The target was a bacterial CTP pyrophosphohydrolase: MIFVALAILEQDGRFLMQLRDDIPTILYPGVWGLFGGHLEAGESPEIGLKRELKEEINYEAPSLRYFRSYNDDNLSRYLYHVPLTVELEKLVQTEGQDLALLPPDAIRQGEYYSQKINQTRPLGKIHRQILLDFIELEL

The starting binder was a nanobody, numbered sequentially along its chain: QVQLVESGGGLVQAGGSLRLSCAASGIDLSYFRMAWYRQDPGKQRALVARIRIAGITGYDDSVKGRFTISRDNAKNTVHLQMNSLKPEDTAVYYCNALHIYNYEYYWGQGTQVTVSS

The two are predicted to dock like this:
Amino acid sequence: MIFVALAILEQDGRFLMQLRDDIPTILYPGVWGLFGGHLEAGESPEIGLKRELKEEINYEAPSLRYFRSYNDDNLSRYLYHVPLTVELEKLVQTEGQDLALLPPDAIRQGEYYSQKINQTRPLGKIHRQILLDFIELEL
Amino acid sequence: QVQLVESGGGLVQAGGSLRLSCAASGIDLSYFRMAWYRQDPGKQRALVARIRIAGITGYDDSVKGRFTISRDNAKNTVHLQMNSLKPEDTAVYYCNALHIYNYEYYWGQGTQVTVSS
Repeated sequence: MIFVALAILEQDGRFLMQLRDDIPTILYPGVWGLFGGHLEAGESPEIGLKRELKEEINYEAPSLRYFRSYNDDNLSRYLYHVPLTVELEKLVQTEGQDLALLPPDAIRQGEYYSQKINQTRPLGKIHRQILLDFIELEL
Repeated sequence: QVQLVESGGGLVQAGGSLRLSCAASGIDLSYFRMAWYRQDPGKQRALVARIRIAGITGYDDSVKGRFTISRDNAKNTVHLQMNSLKPEDTAVYYCNALHIYNYEYYWGQGTQVTVSS
């Protein structure tokens, strides 16, 4: 069983997402997804998520609020709402092709334009559904 | 066939050094977060060090300043330089690979490190 923690990084009703690398051999290459990642052994979801955000985008999350868990056979996902309290220009992306703040309409449409690669790319199905659930339940 | 093969373990006196190596075959490490874990008898594996694809590292507090993780993607290898070894570092050390996108997850067979007083 693999455990991940993922951030619903939210600023003024918009959601920060990363554009995944476009590698032909991976699942969902070149799609928009949430930030976060794998928990190390003995690491709580909160500690692991703060570590991932610091490492992936150099963001020191001021607070995390548990939202829901989403589970598959081999993967358990802990979802947290995380306020984004800095401008995008302050973030330093170390993995992926692009990052952007997506409005709710982009989440509903299931795609968004990437300025860095000059293309419109889809959202990953699971991460899109998570954001749709969040919008319905919390906004 | 994916394999991670550790080497470089052995018996060493307290205060000494060892360099562990992990050689990968069947996968390209350039999209994997690499880590070293260690396991005492009867306990769960515990993280020692990790290194991300961009080279960002993290360490357990008990080894900070003494251990250094590094990767060489061209050679498909990861290393753990262990300095100032203590008896409490005695454990089986495991190489671990996690694909950052697919969550493919692999373990090596482990290599014994024994630190004597």

All structures and changes in binding described here were computed, and none was measured experimentally.

In the first step, L29F in the binder's CDR1 increased predicted affinity and became the running best. Neither leucine nor phenylalanine made steady contact with the target, and binder Y37 lost a hydrogen bond to the backbone of target A41, so the contacts did not explain the gain.

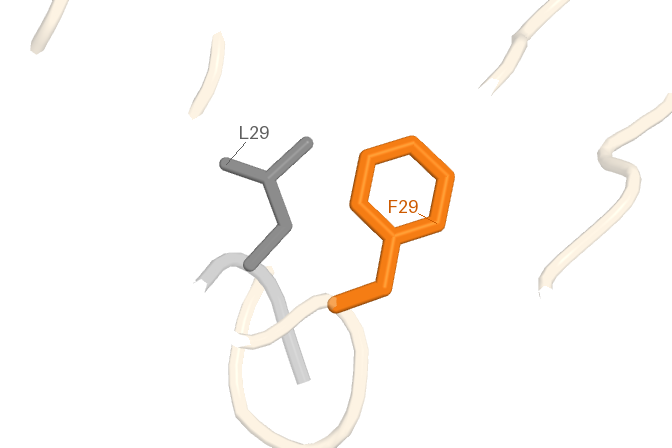
L29F, with no target residue near enough to draw; close-ups show old side chains in gray, new ones in orange and target residues in blue. Throughout, dashed lines are the polar contacts of just the one model drawn; the text counts only contacts that most of the models share.

R33K in CDR1 and Y105E in CDR3 together strengthened the modelled interaction, and both were kept. K33 retained the arginine's salt bridge to target E40 and added one to target E52, despite lying near the positive R51. E105 only grazed target H38, against which the tyrosine had rested. Neither mutation could be credited individually.

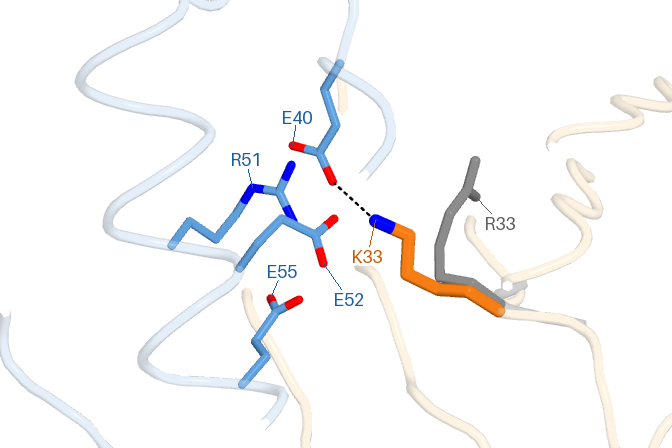
R33K with target E40, R51, E52 and E55.

With L98V in CDR3, computed binding went up, and the mutation was carried forward. Valine, like leucine, lay against target H38. Binder Y103 gained contact with target G37 and left L75, while binder K33 lost its bridge to E40. The shorter side chain may have let CDR3 settle differently on the target's strands.

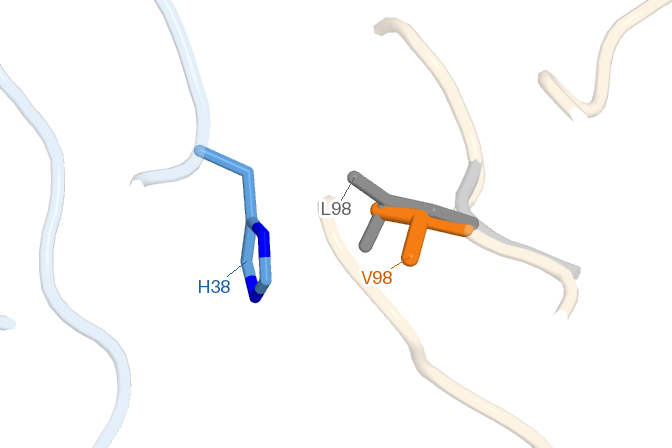
L98V with target H38.

The pair Y31T (CDR1) and R52K (CDR2) was predicted to bind far worse and was discarded. No reliable complex emerged. Y31 had lain against target D21 and I23, while binder R52 had formed salt bridges with target E52, E55, E56 and E95. Lysine keeps the charge but may not span these carboxylates as a guanidinium group can, although Y31T could also have been responsible.

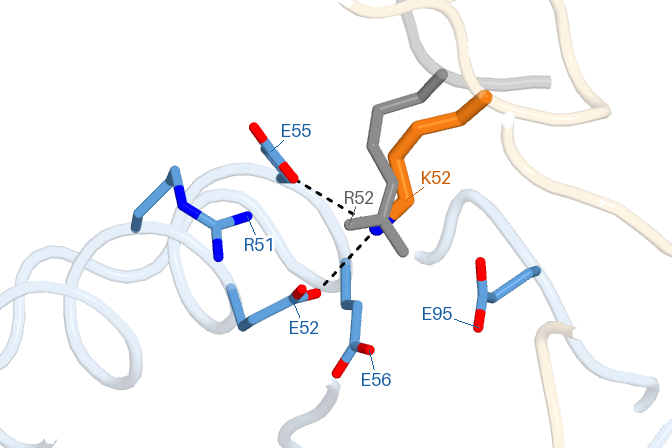
R52K with target R51, E52, E55, E56 and E95.

Predicted affinity fell sharply with Y101R and E105Y in CDR3, and neither was kept. The binder could not be placed with confidence. Y101 had nestled against target R20, D21 and I26, hydrogen bonding to R20, D21 and the G96 backbone. Since E105Y merely restored the starting residue, the loss of the ring at 101 was the likelier cause.

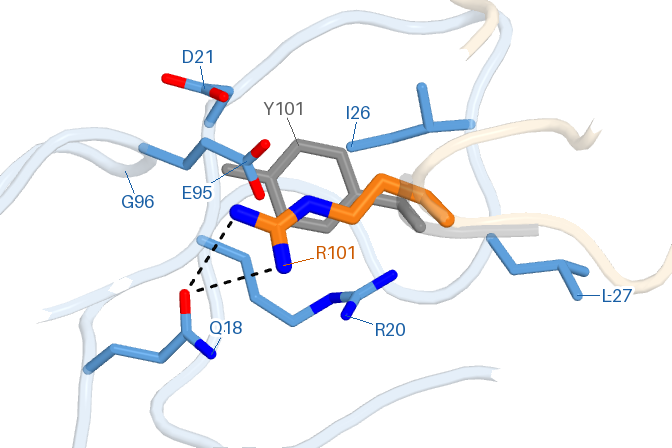
Y101R with target residues including R20, D21, I26 and G96.

Combining Y31E with R50H in CDR2 weakened the modelled interaction, leaving the running best unchanged. E31 still touched target I23 and hydrogen bonded to T25, but lost D21. H50 made hydrogen bonds to target E40 and E55 where arginine had made salt bridges. Giving up charge pairing on this acidic surface was a plausible cost, though not separable from Y31E.

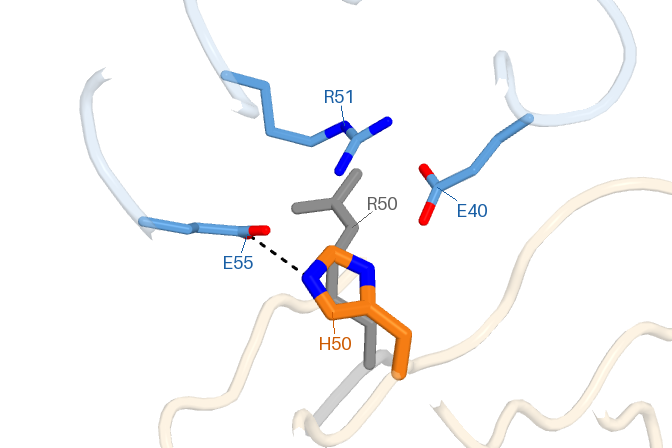
R50H with target E40, R51 and E55.

N102R with Y103I, both in CDR3, was expected to reduce affinity greatly and was rejected. N102 had hydrogen bonded to the backbone of target T25 and L27 and rested against I26 and L27, whereas arginine kept only the I26 contact. I103 touched target I2 and L75 but gave up the tyrosine's contacts with V4, G37 and H38. Both positions thus lost interactions.

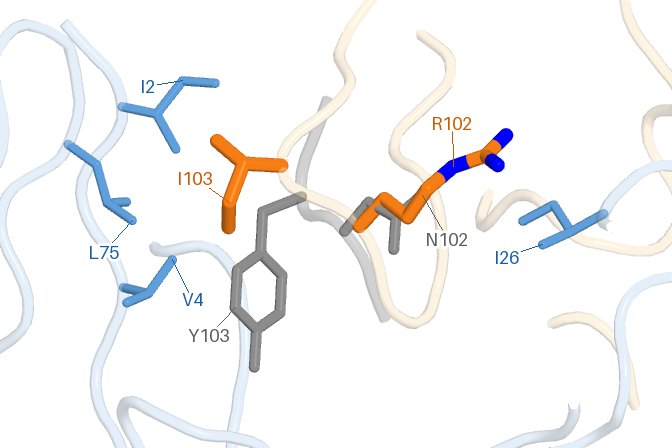
Y103I and N102R with target I2, V4, I26 and L75, the old binder overlaid on the new pose.

Y101V alone lowered computed binding steeply and was not retained. Valine only brushed target I23, and the tyrosine's packing and hydrogen bonds around R20, D21, I26 and G96 disappeared. The flanking binder residues I100 and N102 also lost contacts, suggesting that the large ring anchored this whole stretch of CDR3.

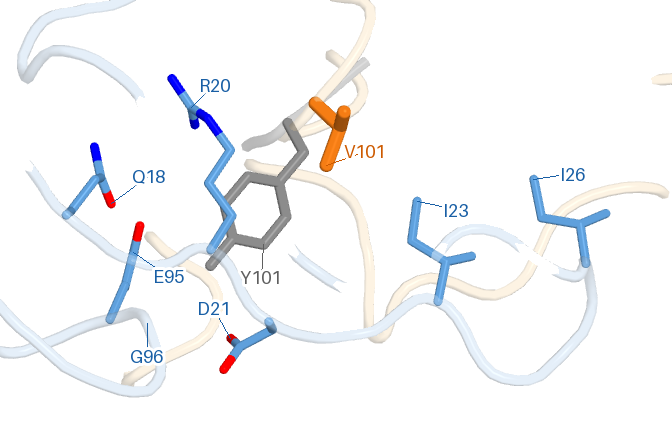
Y101V with target residues including R20, D21, I23, I26 and G96.

A variant carrying V98N and Y101W was predicted to bind worse and was set aside. N98 still contacted target H38. Tryptophan lay against target Q18, R20, D21, I26 and G96 and kept hydrogen bonds to R20 and D21, but not those to the D21 and G96 backbones. A large aromatic ring seemed to replace tyrosine in part, although the polar N98 may have contributed to the decline.

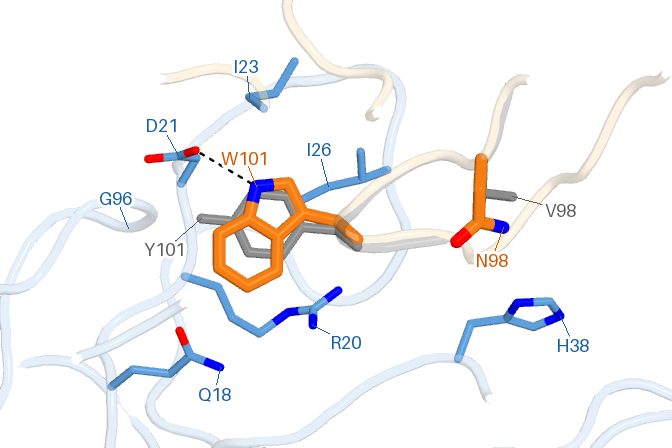
Y101W and V98N with target residues including Q18, R20, D21, I26, H38 and G96.

The modelled interaction became much weaker with K33Y and Y101H, which were dropped. The prediction yielded no dependable binding mode. K33Y removed the charge that had paired with target E52, and Y101H put a smaller ring where tyrosine had reached target D21 and G96. Either could have mattered.

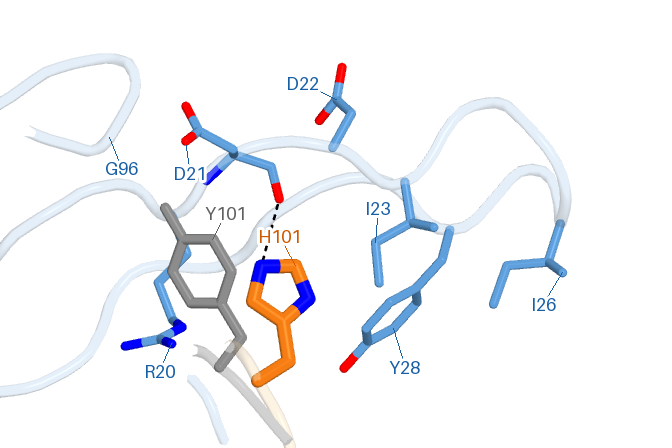
Y101H with target residues including R20, D21, I26 and G96.

Y101K together with N102M caused a large decrease in predicted affinity, and the running best stood. The binder's position on the target was left uncertain. Lysine lacks the ring that had rested against target R20 and I26, and methionine lacks the amide that had suited the backbone of target T25 and L27.

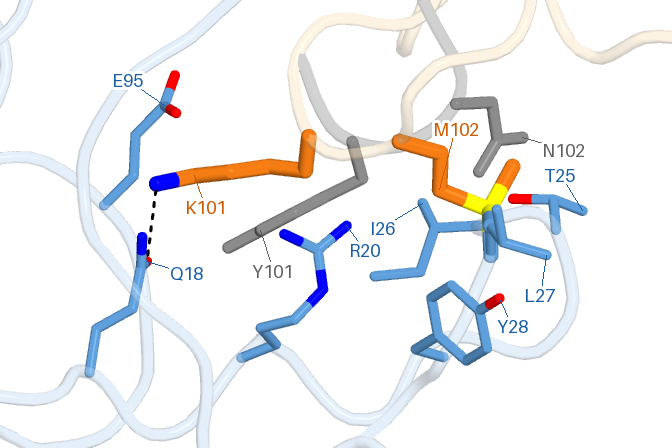
Y101K and N102M with target residues including R20, T25, I26 and L27.

S30N in CDR1 and I53S in CDR2 were expected to enhance affinity, and the pair entered the running best. Position 30 had no steady target contact before or after, and S53 gave up the isoleucine's contact with target E95. Binder Y31 gained contact with target I26. Removing a hydrophobic group beside a carboxylate may have helped, but the contacts offered no clear explanation.

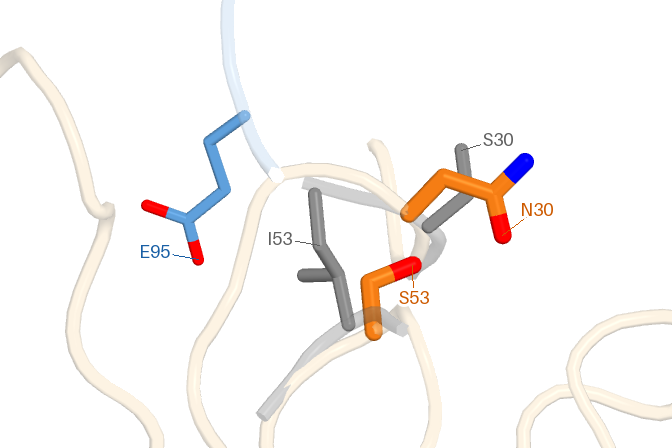
I53S and S30N with target E95.

Computed binding dropped markedly with R52H, which was not adopted. Histidine touched target E55 and E95 and hydrogen bonded to E95, but the arginine's salt bridges to E52, E55, E56 and E95 were gone. Binder K33 took over from R50 in bridging to E55. This isolated change suggested that the acidic cluster needed a long, positively charged side chain.

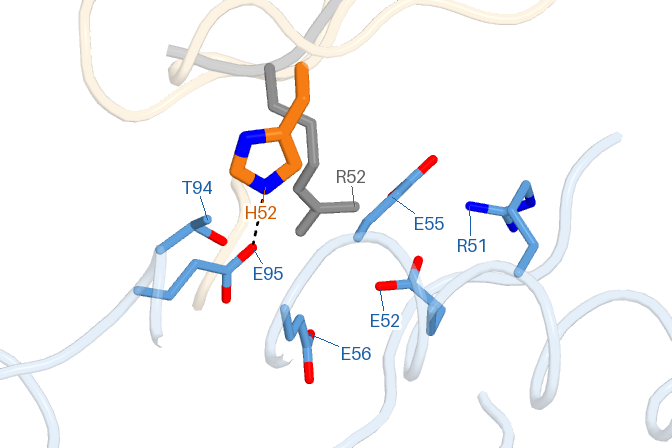
R52H with target R51, E52, E55, E56, T94 and E95.

Pairing R52H with N102Y was likewise predicted to bind much worse, and neither was carried forward. H52 contacted only target E95. Y102 lay against target I23 and Y28, abandoning the asparagine's hydrogen bonds to the T25 and L27 backbone. Because R52H was already very costly alone, the effect of N102Y remained unclear.

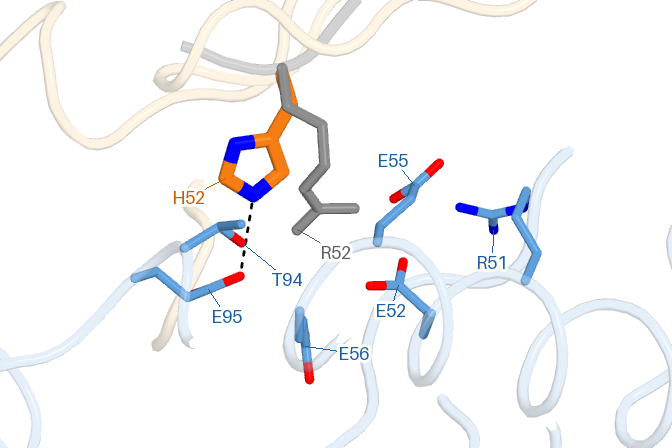
R52H, from the double mutant, with target R51, E52, E55, E56, T94 and E95.

R50N decreased predicted affinity and was discarded. Like histidine earlier, asparagine hydrogen bonded to target E40 and E55 in place of the salt bridges, and binder R52 lost its bridge to target E56. The positive charge at 50 appeared worth having even with target R51 close by.

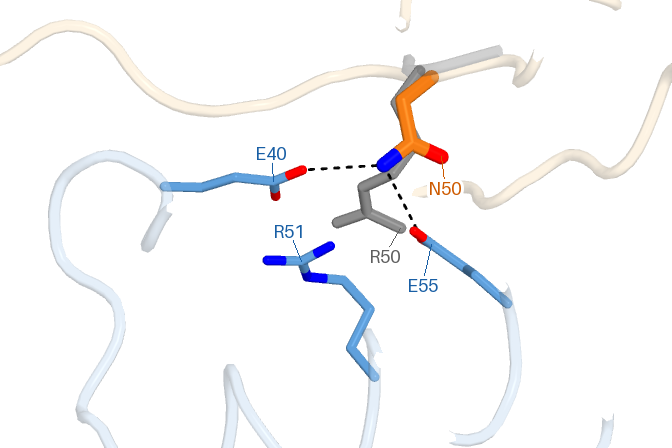
R50N with target E40, R51 and E55.

With R52T and N102H, the modelled interaction was far weaker, so the running best was retained. Threonine touched only target E55 and formed no salt bridges. H102 preserved contact with target I26 and L27 and the hydrogen bond to the L27 backbone, losing that to T25. The missing arginine was probably the larger cost, though this step did not isolate it.

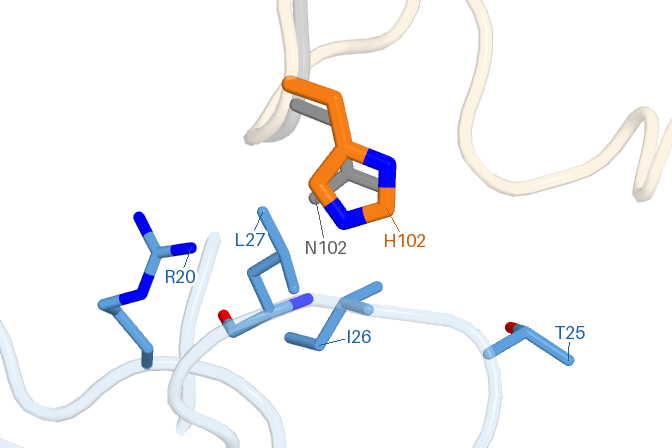
N102H with target R20, T25, I26 and L27.

On its own, Y103I was expected to reduce affinity and was rejected. Isoleucine again touched target I2 and L75 while losing V4, G37 and H38, suggesting that a broad ring covered these strands better. The decline was milder than with N102R included, implying that N102R had added a cost, although the running best had changed in between.

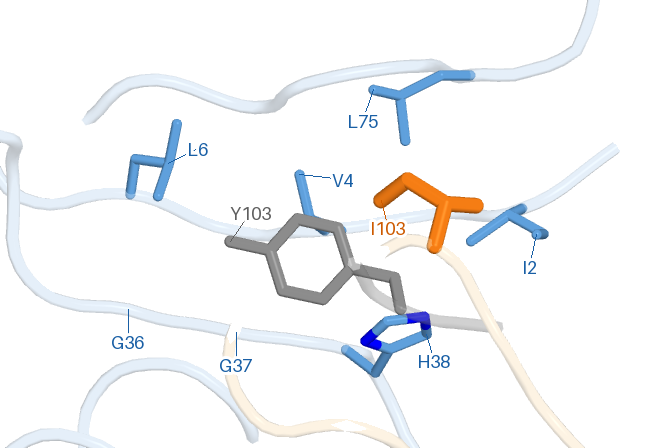
Y103I with target residues including I2, V4, G37, H38 and L75.

The best design overall carried L29F, S30N, R33K, I53S, L98V and Y105E. It had a confidently modelled interface and was predicted to bind far better than the starting nanobody.

Its sequence was: QVQLVESGGGLVQAGGSLRLSCAASGIDFNYFKMAWYRQDPGKQRALVARIRSAGITGYDDSVKGRFTISRDNAKNTVHLQMNSLKPEDTAVYYCNAVHIYNYEEYWGQGTQVTVSS

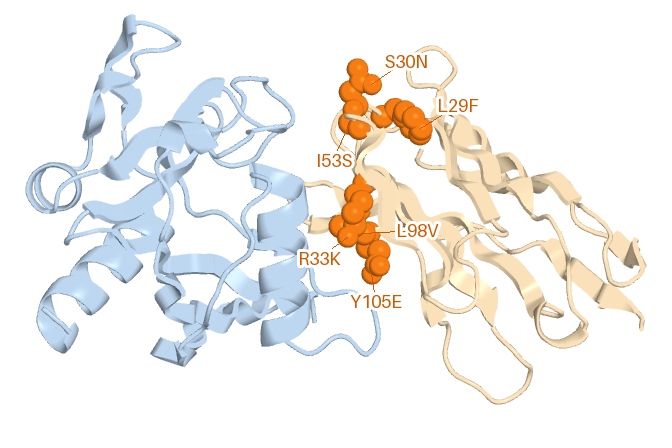
The final complex, with the target in pale blue, the binder in pale orange and side chains that differ from the start as orange spheres.

Overall, the predictions favored positive side chains facing the target's acidic surface: binder R52 against E52, E55, E56 and E95, binder R50 against E40 and E55, and binder K33 against E40 and E52. In CDR3 they favored tyrosine at 101, packed and hydrogen bonded among target R20, D21, I26 and G96; asparagine at 102, whose amide met the T25 and L27 backbone; and tyrosine at 103, spread over I2, V4, G37 and H38. Valine suited binder position 98 beside target H38.

The predictions disfavored neutral residues at binder position 50, a small side chain at 101 and isoleucine at 103. Every variant that replaced R52, Y101 or N102 lost computed binding, although N102 was never changed alone. The predicted gains came from conservative or peripheral mutations that left these anchors in place.